Designing a minibinder against pyridoxamine 5'-phosphate oxidase

An arginine stands out at this site on pyridoxamine 5'-phosphate oxidase from Xanthomonadaceae, a positive charge on a strand beside a patch of hydrophobic residues. Here a 74-residue minibinder is mutated step by step against that surface. Every complex is a model, and every binding outcome is a prediction drawn from it rather than a measurement.

Target sequence: MPHAMPIRSAPDWLDADRAAFMQAAVSMSLGARDAALRPSVTRGVGCRVLADGEVRVFVNAALAGPLADDVATNGQVAVVFSDIVSHRTLQVKATDARVQALDAEDHAAVDAYVRAFGATVVGYGYPEAIPLAILHAPPEDRIAIVCHPREGFEQTPGPQAGQRLEGAR

Starting binder: MSRKELSEYFLALELLKPLIGLAKKNPKFAKALKKLFKEFKKDGNKITEKFWEKLKKLFFYYIFGDFDDFDFDD

The binder makes contact through its first and third helices. In helix 1, Glu14 forms a salt bridge with that arginine, the target's Arg43, while Leu6 and Phe10 lie against a target helix around Ile130. In helix 3, Phe59, Phe60, Ile63 and Phe64 cover the target's strands. Each step is compared with the parent sequence, meaning the best design up to that point.

Step 1. What does I63V, which trims one carbon from a side chain in helix 3, do? Result: the variant ranks higher and becomes the parent sequence. Ile63 touches the target's Gly31 and Ala78, and its backbone hydrogen-bonds to Gln91 and Lys93. Valine gives up Gly31 but keeps the rest, and the binder's Lys25 gains a hydrogen bond to the backbone of target Gly158. The smaller branched residue may sit more comfortably against these strands.

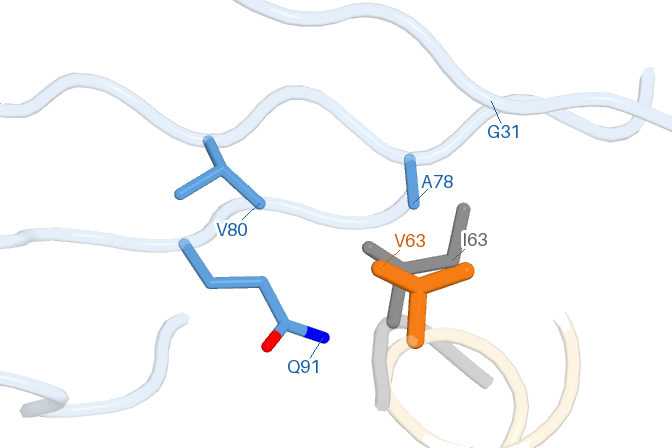
I63V near target Gly31, Ala78, Val80 and Gln91, with the old side chain in gray, the new one in orange and target residues in blue. The close-ups each come from a single predicted structure, whose polar contacts are dashed; the text follows the consensus of the predictions, so the two can differ.

Step 2. How does K56R, one positive residue for another in helix 3, compare? Result: it is predicted to be neutral, and Lys56 stays. Both side chains rest on the target's Pro39 and Val41, a job that the aliphatic stem of either can probably do. Elsewhere, the binder's Trp52 loses touch with Val41, and Val63 exchanges its hydrogen bond to target Gln91 for a packing contact.

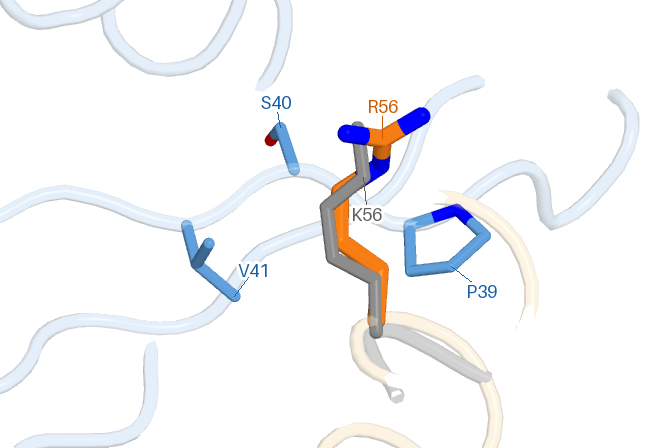
K56R beside target Pro39, Ser40 and Val41.

Step 3. What happens when two aromatics become leucines in F10L/Y62L? Result: predicted affinity falls, and the pair is dropped. In the parent sequence, Phe10 nestles among the target's Tyr126, Ile130 and Ile134, while Tyr62 leans on Gln155. Leucine is hydrophobic too, but lacks a ring's reach and flat face. The variant cannot be placed reliably on the target, and either mutation could be responsible.

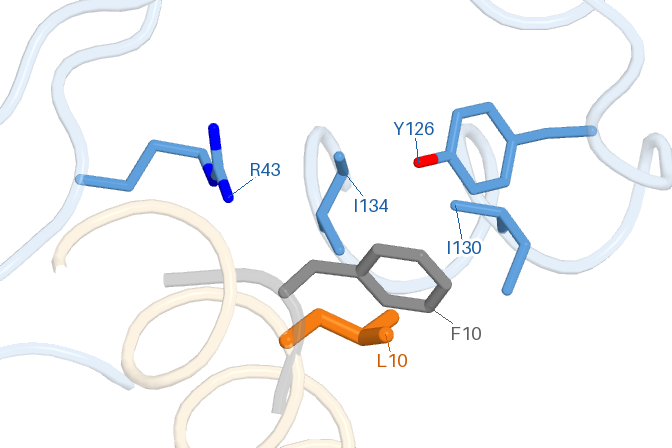
F10L with target Arg43, Tyr126, Ile130 and Ile134.

Step 4. How does R3F, at the start of helix 1, fare? Result: it ranks lower, so Arg3 is kept. The arginine contacts the target's Leu63 and Ala133 and donates hydrogen bonds to the backbone of Ala133 and His136. Phenylalanine touches those last two residues but cannot make the bonds. The binder's Ser7 also loses target Leu63, and Trp52 loses Val41. A rigid ring seems a poorer match here than a flexible, polar side chain.

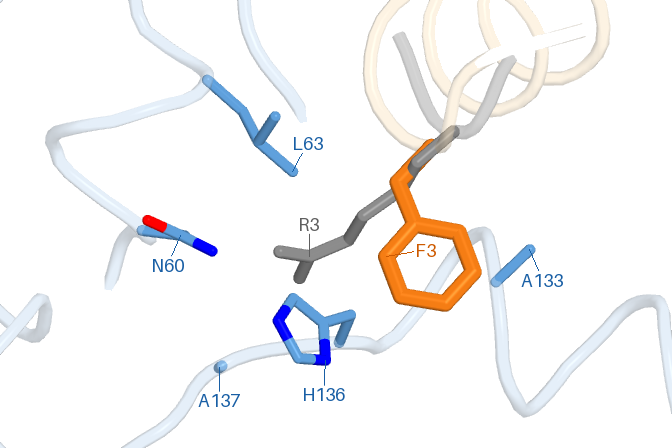
R3F near target Leu63, Ala133 and His136.

Step 5. What comes of moving a negative charge between helices with E14Y/V63E? Result: the pair is predicted to be strongly deleterious and is discarded. The model settles on no dependable binding position. In the parent sequence, Glu14 hydrogen-bonds to the target's Ser27, and Val63 sits against Ala78. Tyrosine brings bulk to a polar contact, while glutamate brings charge to a nonpolar one. Both are plausible costs, and this step cannot separate them.

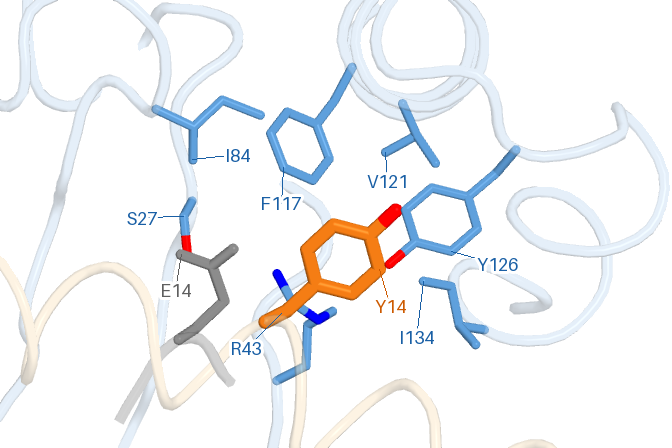
E14Y among target Ser27, Arg43, Ile84 and Phe117.

Step 6. Does K4Y, early in helix 1, change the prediction? Result: it ranks lower than the parent sequence, which stands. Lys4 only grazes the target's Leu63, and tyrosine does little more, brushing Ala62 and Leu63. The binder's Lys17 even gains contact with target His87, so the contacts do not explain the decline.

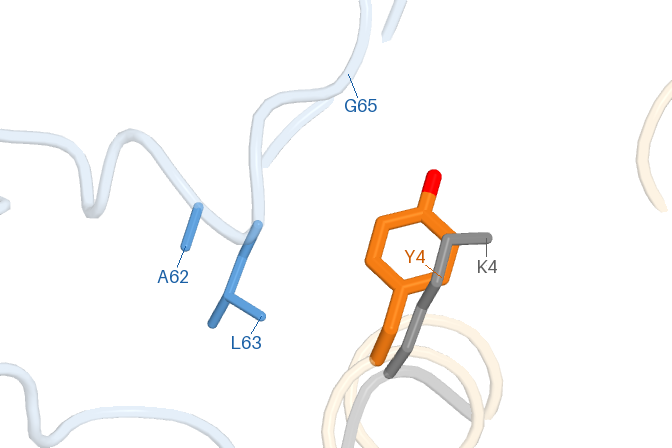
K4Y near target Ala62, Leu63 and Gly65.

Step 7. What about W52Y, a swap of aromatics in helix 3? Result: predicted affinity falls sharply, and Trp52 stays. Tryptophan lies against the target's Val41, whereas the tyrosine variant yields no trustworthy complex. That contact alone is an unlikely explanation, since it disappears in step 2 without penalty. The larger ring may also support the binder's own fold.

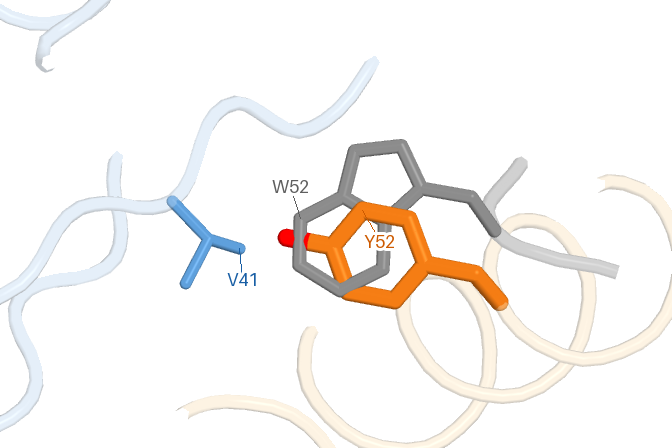
W52Y beside target Val41.

Step 8. How does Y62R do in helix 3? Result: the mutation is predicted to be deleterious and is not kept. Arginine preserves tyrosine's contact with the target's Gln155 and adds a hydrogen bond to it, while the binder's Val63 gains contact with Gln91. These gains do not account for the outcome. Tyrosine's broad, uncharged ring may offer something that an extra hydrogen bond cannot replace.

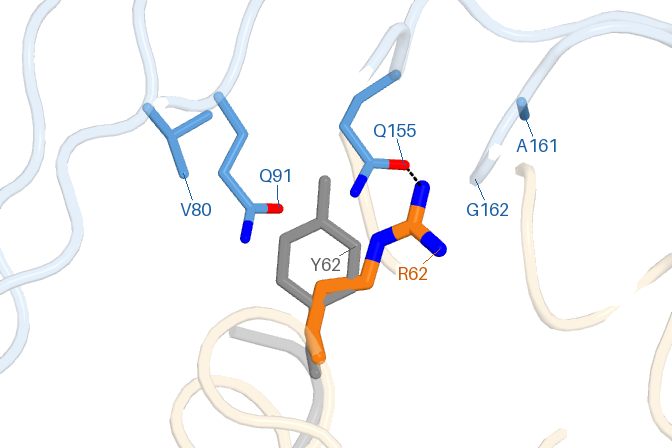
Y62R with target Val80, Gln91 and Gln155.

Step 9. What is the effect of L11V/Y62H, a smaller residue on each contact helix? Result: the variant ranks far lower and is set aside. Leu11 normally spans the target strand at Val41, Thr42 and Arg43, and Tyr62 meets Gln155. With both replaced, the binder's placement becomes uncertain. Valine is shorter and less suited to helices than leucine, and histidine is smaller and more polar than tyrosine, but neither can be singled out.

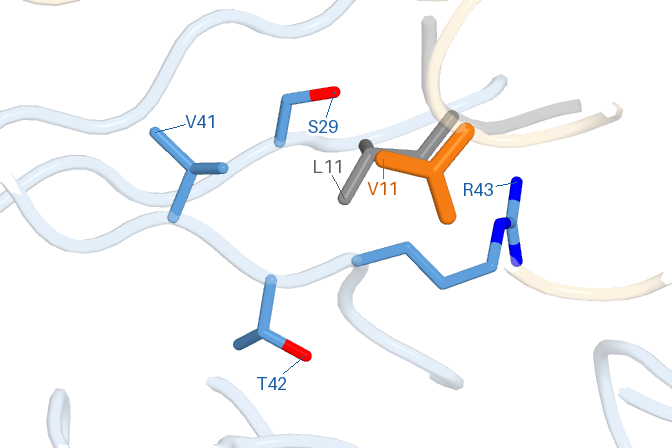
L11V near target Ser29, Val41, Thr42 and Arg43.

Step 10. What do K17R/G21S, a turn apart in helix 1, do together? Result: predicted affinity rises, and both mutations join the parent sequence. Lys17 only skims the target's Ile84 and His87, whereas Arg17 hydrogen-bonds to His87. Gly21 has no consistent partner, but Ser21 reaches Pro157 in a target loop. The binder's Val63 loses its backbone bond to Gln91. Arginine's longer reach may help, as may replacing a flexible glycine within a helix, so the credit belongs to the pair.

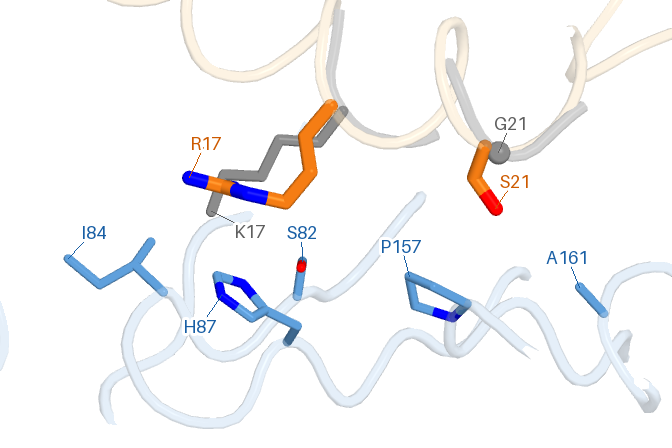
K17R/G21S near target Ile84, His87 and Pro157.

Step 11. What follows from S7F, a small polar residue turned aromatic in helix 1? Result: the variant ranks far higher and becomes the parent sequence. Ser7 touches only the target's Leu63, while Phe7 reaches Arg43, Leu63 and Ile134. The binder's Phe10 now also meets Phe117 and Val121, and Glu14 regains the starting design's salt bridge with Arg43. Contacts from Arg3 to Leu63 and from Phe60 to Leu37 are lost. The ring appears to fill a largely hydrophobic space and seat the helix more snugly.

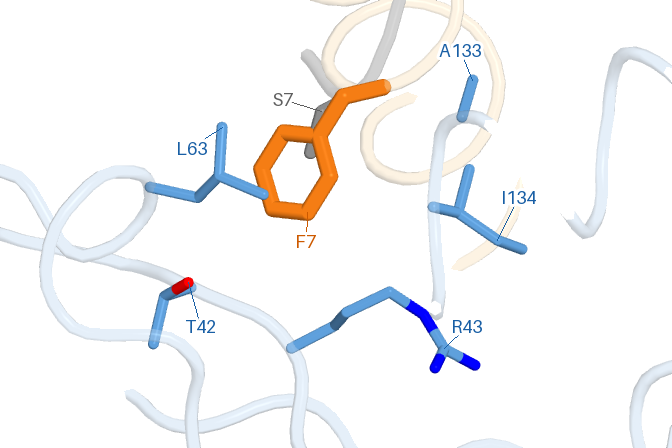
S7F among target Thr42, Arg43, Leu63, Ala133 and Ile134.

Step 12. How does F67D, in the loop after helix 3, compare? Result: the ranking is essentially unchanged, and Phe67 stays. Phenylalanine rests on the target's Leu37, while aspartate makes no lasting contact. The binder's Phe60 picks up Leu37 instead, which may offset the loss.

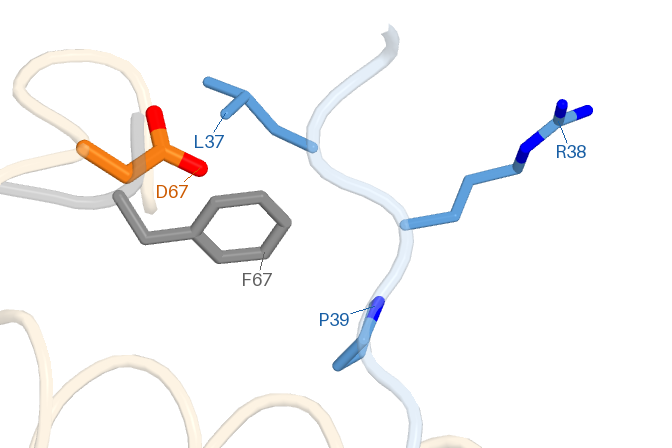
F67D near target Leu37, Arg38 and Pro39.

Step 13. What does F59M, a flexible chain in place of a ring in helix 3, bring? Result: predicted affinity drops steeply, so Phe59 remains. Phenylalanine bridges the target's Val41 and Val80, but methionine makes only glancing contact with Val41. The effects spread, as the binder's Val63 loses Gln91 and Phe10 loses Phe117 and Val121. A broad ring on these strands probably helps position both helices.

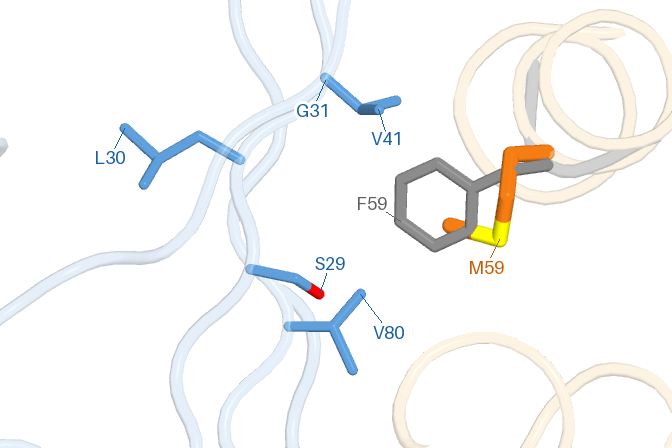
F59M over target Ser29, Gly31, Val41 and Val80.

Step 14. And a larger ring in the loop, F67W? Result: it is predicted to be neutral, leaving the parent sequence as it is. Tryptophan gives up phenylalanine's contact with target Leu37 and finds no stable alternative. Since aspartate and tryptophan both make little difference, this position seems to contribute little to the interface.

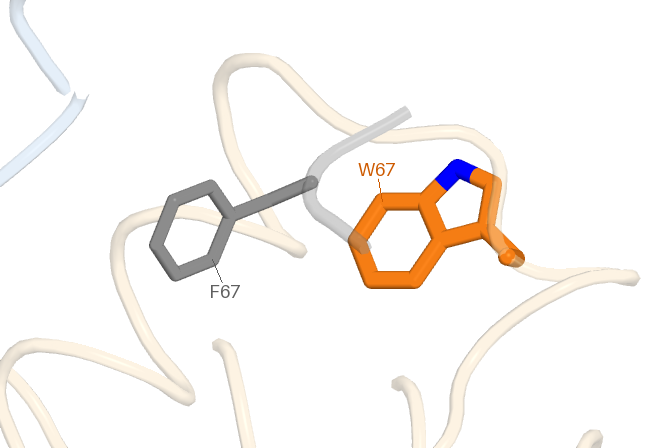
F67W, with the old binder laid onto the new pose and no target residue close enough to draw.

Step 15. How does L15H, in the middle of helix 1, turn out? Result: it is predicted to be highly deleterious and is dropped. Leu15 lightly touches the target's Ser29 and Val41. Histidine hydrogen-bonds to Ser27 and Ser29 and presses against Val80 and Ser82, but the whole binder shifts. Its Leu11 gains Ser29 and Glu14 gains Ile84 and Phe117, while Arg3 and Leu6 lose Ala133 and Phe10 loses Phe117. The new polar contacts seem to come at the expense of helix 1's hydrophobic fit.

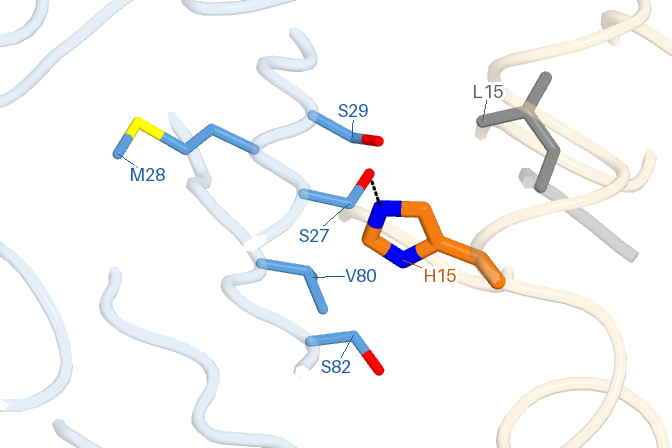
L15H near target Ser27, Ser29, Val80 and Ser82, with the old binder laid onto the new pose.

Step 16. What does F64K do at the end of helix 3? Result: the variant ranks far below the parent sequence and is not carried forward. Phe64 lies across the target's Gly31, Ala32, Arg33, Val77 and Ala78, where small side chains leave room for a ring. With lysine, no reliable binding mode emerges. It probably covers this surface poorly, and it would bring a positive charge near the target's Arg33 and Lys93.

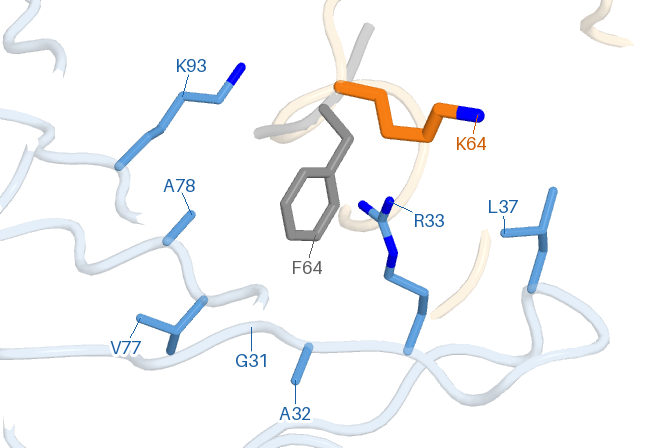
F64K near target Gly31, Arg33, Val77, Ala78 and Lys93, with the variant laid onto the earlier design's pose.

Step 17. How does R3W fare at the start of helix 1? Result: predicted affinity falls, and Arg3 is retained. In this parent sequence, arginine simply rests on the target's Ala133. Tryptophan extends that contact to Leu132 and His136, and the binder's Phe10 gains Ala133 while Arg17 gains packing against His87. However, Leu6 loses Ala133, and Phe10 loses Phe117 and Val121. As with R3F, a bulky ring here may disturb how the rest of the helix sits.

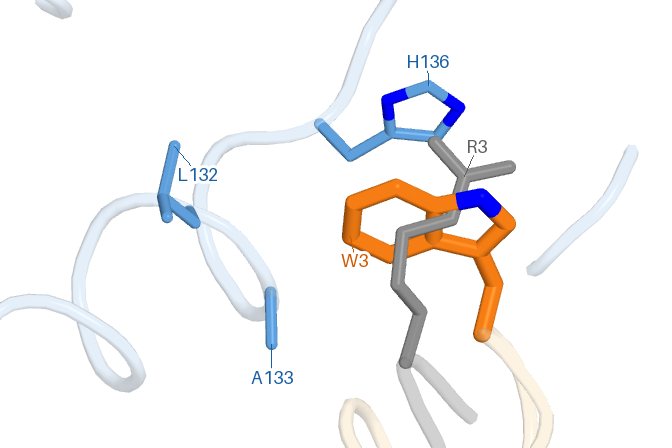
R3W beside target Leu132, Ala133 and His136.

The best design overall comes from step 11. It carries S7F/K17R/G21S/I63V and ranks far higher than the starting binder, with a confidently modeled interface.

Final binder: MSRKELFEYFLALELLRPLISLAKKNPKFAKALKKLFKEFKKDGNKITEKFWEKLKKLFFYYVFGDFDDFDFDD

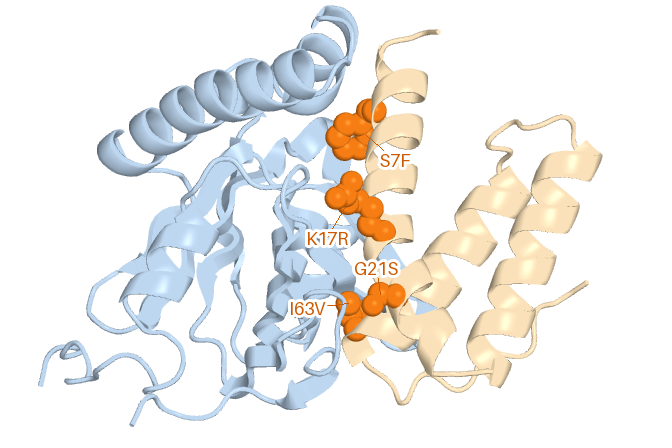
The final complex, with the target in pale blue, the binder in pale orange and the side chains that differ from the start as orange spheres.

So what does this target want from a binder? On helix 1, the predictions favor a hydrophobic face. Phe7, the source of the largest gain, fits between the target's Arg43, Leu63 and Ile134. Beside it, Phe10 meets the cluster of Phe117, Val121, Tyr126, Ile130 and Ile134, flanked by the binder's Leu6 and Leu11. Polar contacts follow along the helix, with Glu14 to target Ser27 and Arg43, Arg17 to His87, and Lys25 to the backbone of Gly158 and Ala161. Positions 10, 11 and 14 are changed only alongside other mutations, so their individual preferences are less certain. Arg17 and Ser21 are likewise favored only as a pair.

On helix 3, the predictions favor aromatics over the target's strands: Trp52 at Val41, Phe59 across Val41 and Val80, and Phe64 on the patch around Gly31 and Ala78. Tyrosine is preferred at binder position 62 and a compact valine at 63. Position 56 accepts lysine or arginine, and loop position 67 tolerates very different residues.

The models argue against aromatic rings at binder positions 3 and 4, histidine at 15, and smaller or more flexible replacements for the rings at 52, 59, 62 and 64. They also caution against chasing hydrogen bonds alone, since Y62R and L15H both add them and still rank lower.